Reading a Helical Binder Against a Bacterial FAS1 Domain Protein

The target is a FAS1 domain-containing protein from bacteria; FAS1 domains are widely associated with cell adhesion. The site considered here is mostly helical. One part is an early, largely greasy stretch from target Lys13 to Ala32, rich in alanine, leucine and methionine. Beside it lie target Asp43 and Val46, a run from Asn52 to Ala60 that mixes threonines with small nonpolar residues, and a later segment from Lys88 to Leu101 that combines charges with leucines. The loop residues His33, Glu34 and Gly49 complete the site.

The binder is a 75-residue minibinder built from four helices. Every structure and every verdict below comes from computation, and no experiment stands behind any of them.

Target sequence: MFAQISTTTQRLKRTLMLATAAVAFAAMPALAHEHGGKKDIVDTAVAAGQFNTLVTAVTAAGLAETLKGEGPFTVFAPNDAAFAKVPKADLDALLADKEKLTAVLTYHVVPGKLMAADLAGKTSLKTVQGGELMLDTSNGVTVDGAKVISADIETSNGVIHVIDSVVLPK

Starting binder sequence: DDEFVEEFLERMGLGEVGRYALEMYRRMPPEVRREMRRRLREAIRRAKGSRRGLQIAAGFFIRMVMEYNAKNNNQ

Backbone model:
């Protein structure tokens, strides 16, 4: 079964995107040339390999196509280690309630493209869920106390900031 | 047959989400489990080796678990 994984129509689409990016890097002449196509937020998270839980949850909630939309979006993305910190009872409650899962996931998404430099001077960010993430930029960047551990991962439709814990709407 | 589901969820590295899904799946009636395995195998087949496709299959399986539990446990 798994041995045939590499010969699909989806593989052809990903291969063309990756091959374009690889060719651009290998043959890049001047700084004016564009790299091959950037991946969207979802495909970038998949390719990074450390967001298995997040991508699975986004897909289960039916949000994958939204996050592949035009955006731009800023996503504060908990990695798999961040999800491991969620108490079992809280995780079970999220998985029992699709509306709650959707609310938590959309609380990690902010409309617009906000690079780390764009966060200076702001004290909060209004999320797609409707609640606000509380920013602290005084010593690194935190959102609702979650530490941004890798910032400014640019995608075709937004930016990803990796956080070390899951943030929950009040 | 049920081991197939466990092996897939473990391969996808889902941590407690995978354990939750497996626990719920194992409590389901045999005919429900058989249909869910059939649908999961089809989703994996459609993924044809892509990591994105396998993530979609995992998300689809988790959604099936969540929908079954909502229907049968909370109304």

In this starting design, binder helix 2 lies against target Leu91, Asp92 and Leu95, while helix 4 runs from target Asp43 and Val46 past Thr56 and Ala60 to Leu101. Each candidate below is compared with the working design, the best one found up to that point.

The first candidate carries one swap in the middle of binder helix 4, Ala58Phe. It is predicted to bind much worse, and the working design stays as it is. Ala58 only grazes target Thr56, and with phenylalanine there the model finds no convincing placement for the binder. A likely reason is size: a large aromatic ring replaces a methyl group where the helix already runs close to the target.

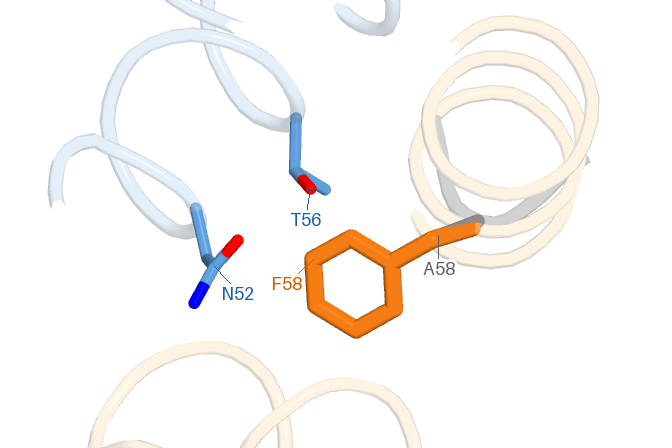
Ala58Phe laid onto the earlier design's pose, with the old side chain in gray, the new one in orange, and target Asn52 and Thr56 in blue. The close-ups each come from a single predicted structure, whose polar contacts are dashed; some don't hold up in repeat predictions, and the text doesn't count them.

The next candidate pairs Leu14Phe, in the loop before binder helix 2, with Glu23Ala, further along that helix. Predicted affinity is much lower, so neither swap is kept. Leu14 packs against target Asn52 and Thr56, and Glu23 sits near target Lys88; the variant has no reliable modelled pose. The larger ring may fit poorly in the space leucine fills, but the two swaps cannot be separated.

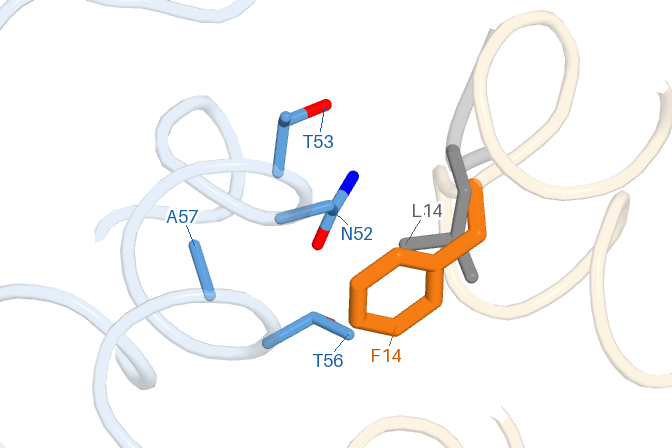
Leu14Phe laid onto the earlier design's pose, beside target Asn52, Thr53, Thr56 and Ala57.

Gly49Thr, in the loop before binder helix 4, is then combined with Arg63Leu, within that helix. The pair is predicted to be strongly deleterious and is dropped. Gly49 makes no steady contact with the target, whereas Arg63 packs on target Ala60. The modelled complex loses its definition, and the contacts do not say which swap is responsible.

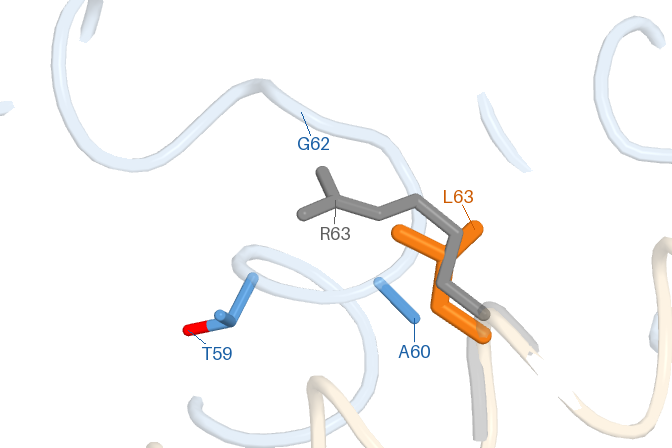
Arg63Leu laid onto the earlier design's pose, near target Thr59, Ala60 and Gly62.

Another candidate joins Glu16Gln, at the start of binder helix 2, to Arg63Lys in helix 4. It is predicted to bind far better and becomes the working design. Glu16 packs on target Leu91; Gln16 keeps that contact and its side chain adds hydrogen bonds to the backbone of target Phe83, Val86 and Lys88. Lys63 still packs on target Ala60. The pose shifts as well, and binder Glu23 gains a salt bridge with target Lys88. A neutral amide probably suits this stretch of backbone well, though the pair arrives together and the credit stays shared.

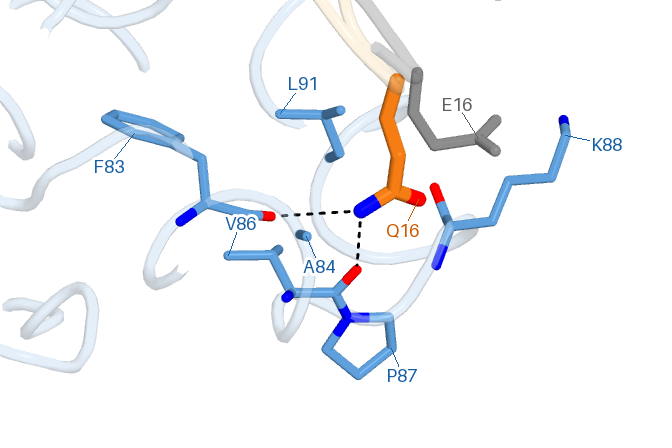
Glu16Gln beside target Phe83, Ala84, Val86, Pro87, Lys88 and Leu91.

Arg51Ile, near the start of binder helix 4, comes next, together with Lys63Arg, which restores the original residue there. This candidate is expected to reduce affinity greatly, and the working design is unchanged. Arg51 packs on target Val46 and hydrogen-bonds to target Asn52; Ile51 merely grazes Val46. Residue 63 packs on target Ala60 in either form. The plainest inference is that isoleucine, with no polar group in its side chain, cannot replace the bond to Asn52, although the pose also moves.

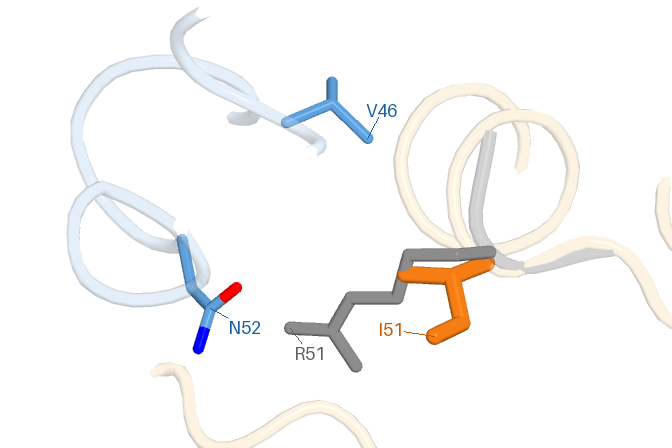
Arg51Ile beside target Val46 and Asn52.

Met12Ala, at the end of binder helix 1, is now tried with Glu23Ala in helix 2. The pair is predicted to bind worse and is not carried forward. Residue 12 has only a marginal contact with target Asn52 before and after. Glu23, by contrast, gives up its salt bridge with target Lys88, and alanine has no charge to replace it. That loss is a reasonable suspect, but binder Gln55 also loses contacts with target Val55 and Thr56, so the cause remains open.

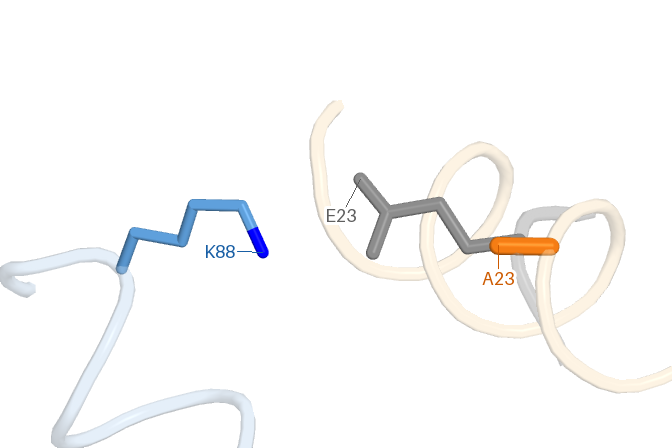
Glu23Ala beside target Lys88.

A single swap follows in binder helix 3, Arg39Phe. It is predicted to be beneficial, and Phe39 joins the working design. Arg39 has no steady contact with the target, while Phe39 packs on target Ala21, Ala24 and Phe25. An aromatic side chain suits this nonpolar patch better than a charged one, which is the likely reason for the gain. The pose shifts too: binder Val32 and Met36 now pack on target Met17, and binder Glu35 forms a salt bridge with target Arg14.

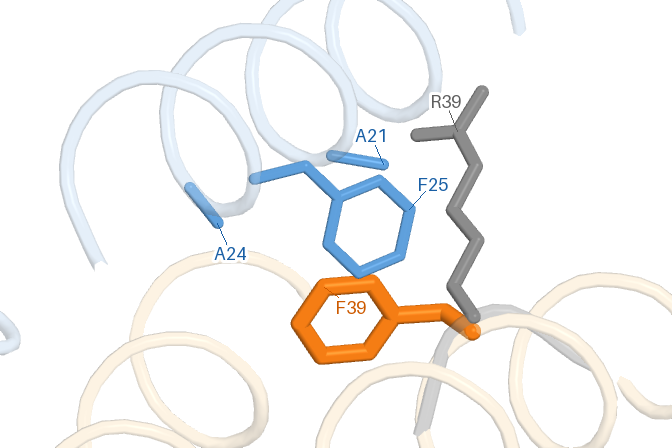
Arg39Phe, with the old binder laid onto the new pose, beside target Ala21, Ala24 and Phe25.

The following candidate combines Gln16Arg in binder helix 2 with Met66Ile near the end of helix 4. Its predicted affinity is much lower, and both swaps are left behind. Arg16 still hydrogen-bonds to the target backbone, at Ala84 and Val86, and still packs on Leu91. Ile66 keeps target Leu95 and Lys98 but loses Leu101, and the salt bridge from binder Glu23 to target Lys88 disappears. One possible factor is the added positive charge at position 16, close to target Lys88.

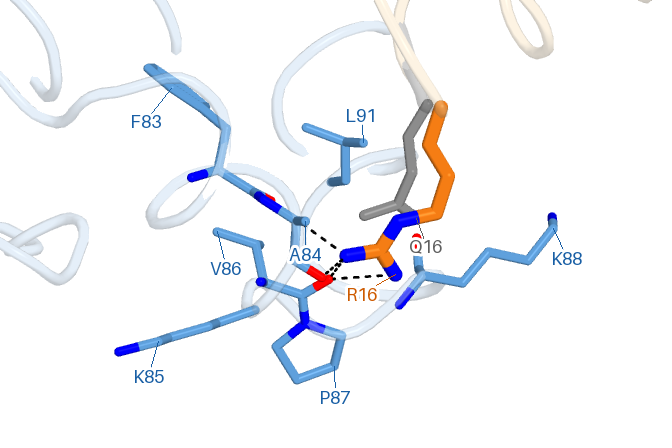
Gln16Arg beside target Phe83, Ala84, Lys85, Val86, Pro87, Lys88 and Leu91.

Two acidic residues of binder helix 3 change together in Glu31Leu and Glu35Asp. The pair is predicted to be neutral, and the working design remains as it was. Leu31 gains packing on target Arg14, and Asp35 keeps the salt bridge that Glu35 makes with that same arginine. Retaining the acid at 35 may explain why so little changes.

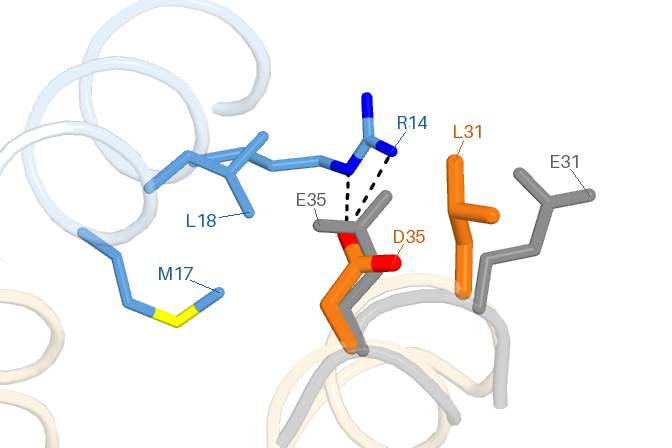
Glu31Leu and Glu35Asp beside target Arg14, Met17 and Leu18.

Gln55Leu and Gly59His, both in binder helix 4, make up another candidate. It is predicted to bind much worse and is set aside. Gln55 packs on target Val46 and Val55 and hydrogen-bonds to Asn52, whereas Leu55 only skims Val46. His59 does gain packing on target Thr56 and Thr59, yet the pose shifts and binder Leu14 loses its packing on Asn52 and Thr56. Leucine cannot form the side-chain hydrogen bond that glutamine offers, which may contribute, but the effect of His59 is not isolated.

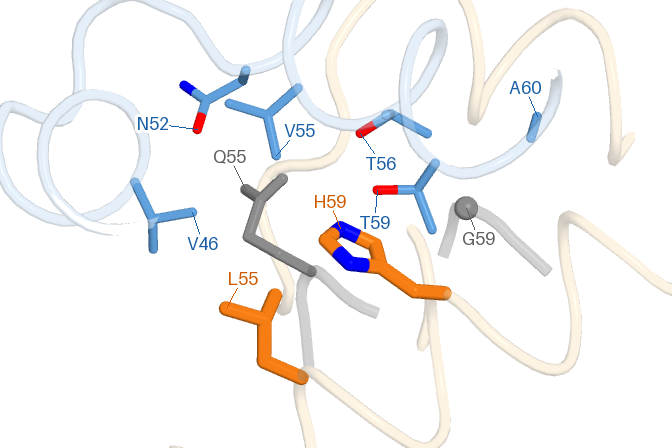
Gln55Leu and Gly59His beside target Val46, Asn52, Val55, Thr56, Thr59 and Ala60.

Gly13Met, in the loop between binder helices 1 and 2, is tested alone. The prediction shows essentially no change, so glycine stays. Both residues lie at the margin of the interface, lightly touching target Asn52, Thr53 and Asp80, which fits the flat result.

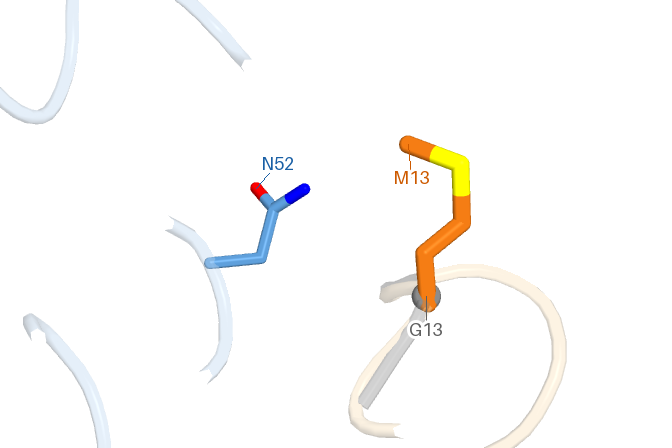
Gly13Met beside target Asn52.

Val17Ser in binder helix 2 is paired with Met66Leu in helix 4. This candidate is expected to reduce affinity severely, and the working design holds. Val17 packs on target Thr53, Leu91 and Leu95, and Met66 on Leu95, Lys98 and Leu101; with both swapped, no dependable pose emerges. Serine is smaller and more polar than valine, a poor exchange beside leucines, though Met66Leu may share the blame.

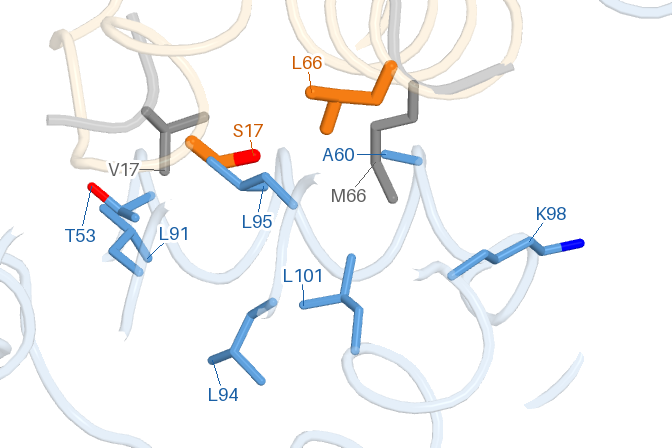
Val17Ser and Met66Leu laid onto the earlier design's pose, near target Thr53, Ala60, Leu91, Leu94, Leu95, Lys98 and Leu101.

Gly13Met returns, this time with Ile62Leu in binder helix 4. Together they are predicted to bind better, and both enter the working design. Since Gly13Met alone is neutral, the gain seems to depend on Ile62Leu, alone or in combination. Yet Leu62 packs on target Thr56 and Ala60 just as Ile62 does, so its own contacts do not explain the result. Elsewhere, binder Arg19 gains a salt bridge with target Asp92, while binder Glu23 loses the one with Lys88.

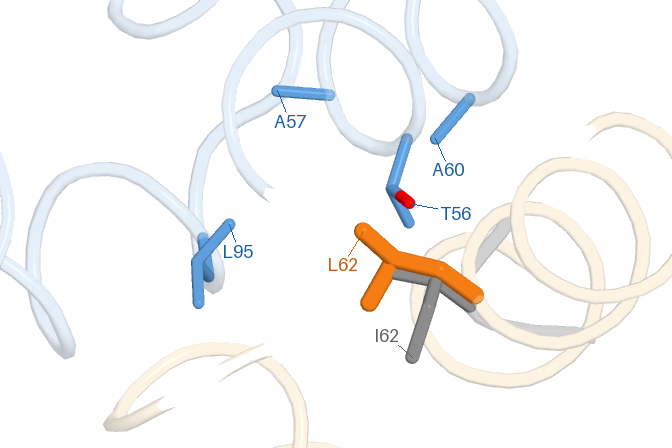
Ile62Leu beside target Thr56, Ala57, Ala60 and Leu95.

Next come Arg51Ser and Gly59Ile, both in binder helix 4. Predicted affinity falls sharply, and neither swap is adopted. Arg51 hydrogen-bonds to target Asn52 and to the backbone of Val46; Ser51 has no steady contact, probably because it is too short. Ile59 gains packing on target Thr59, but the pose shifts and contacts with target Leu91, Phe25 and Met28 are lost elsewhere.

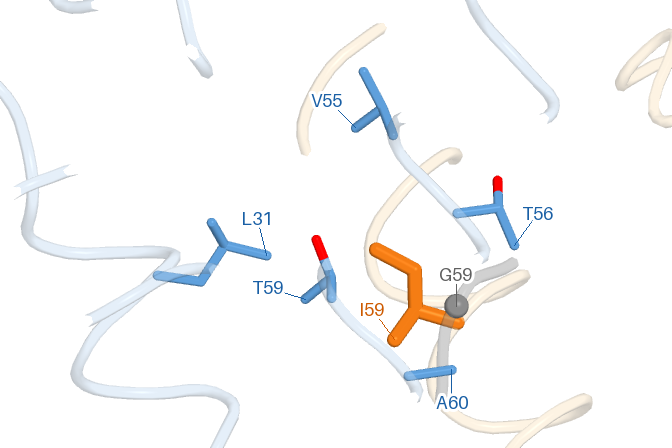
Gly59Ile beside target Leu31, Val55, Thr56, Thr59 and Ala60.

Arg52His is joined by Gly59Tyr, again in binder helix 4. The pair is predicted to be highly deleterious, and the working design stands. Arg52 forms a salt bridge with target Asp43, hydrogen-bonds to the backbone of Leu31, Ala32 and His33, and packs around them. The variant has no trustworthy modelled pose. Histidine is shorter and carries less positive charge, so it is unlikely to cover all these roles, but Tyr59 may also be harmful.

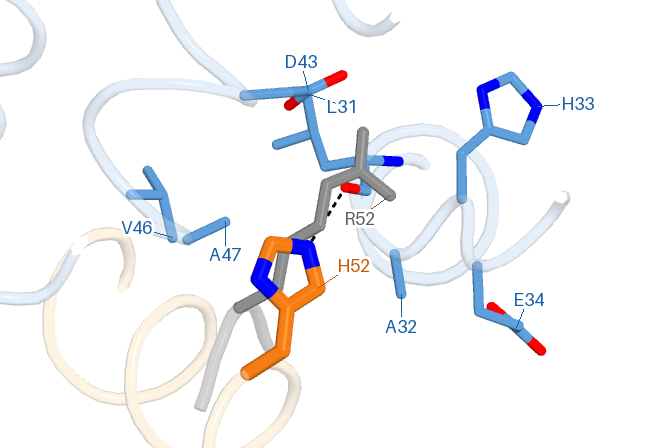
Arg52His laid onto the earlier design's pose, near target Leu31, Ala32, His33, Glu34, Asp43, Val46 and Ala47.

Glu31Asp, in binder helix 3, is a single swap. It is predicted to be neutral, and Glu31 is retained. Glu31 forms a salt bridge with target Lys13, while the shorter Asp31 only brushes target Arg14. Small changes elsewhere, a contact gained at target Thr20 and one lost at Ala27, accompany this without a clear net effect.

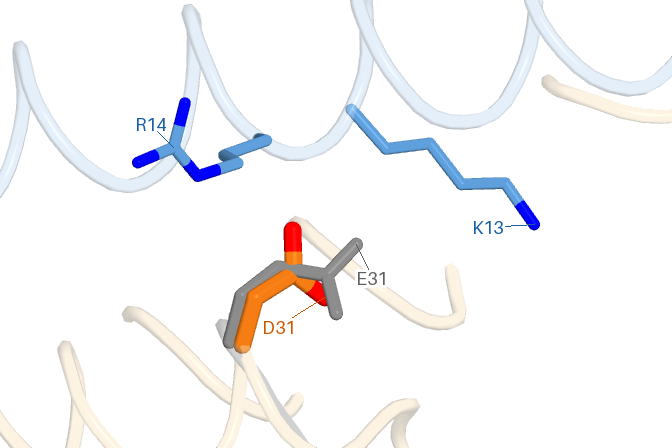
Glu31Asp beside target Lys13 and Arg14.

The best design overall is therefore the one carrying Gly13Met, Glu16Gln, Arg39Phe, Ile62Leu and Arg63Lys. It is predicted to bind far better than the starting design, with a confidently modelled interface.

Final binder sequence: DDEFVEEFLERMMLGQVGRYALEMYRRMPPEVRREMRRFLREAIRRAKGSRRGLQIAAGFFLKMVMEYNAKNNNQ

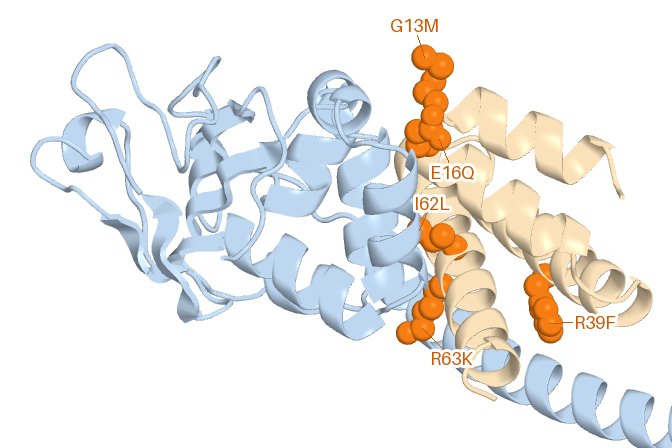
The whole final complex, with the target in pale blue, the binder in pale orange, and the side chains that differ from the start as orange spheres.

What does this target want from a binder? The predictions favor a polar, well-anchored start to binder helix 4. Arg52 reaches target Asp43 and the backbone from Leu31 to His33, Arg51 holds Asn52 and the backbone of Val46, and Gln55 adds hydrogen bonds around Asn52 and Thr56. Every candidate that changes one of these three fares much worse, though always with a second swap present.

Nonpolar side chains are favored where the target is greasy: Phe39 against target Ala21 and Phe25, Val17 against Leu91 and Leu95, Leu62 against Thr56 and Ala60, and Met66 against Leu95 and Leu101. Phe39 has the clearest support, since it is tested alone. At position 16, neutral glutamine appears preferable to glutamate or arginine, with the doubt that paired swaps bring.

The main thing to avoid is bulk where binder helix 4 passes close to the target. Phenylalanine at 58 is predicted to be harmful by itself, and histidine, isoleucine and tyrosine at 59 all appear in much weaker candidates, so keeping Ala58 and Gly59 small is the cautious choice. Positions 13 and 31 look more forgiving. Whether any of these designs truly binds remains unknown.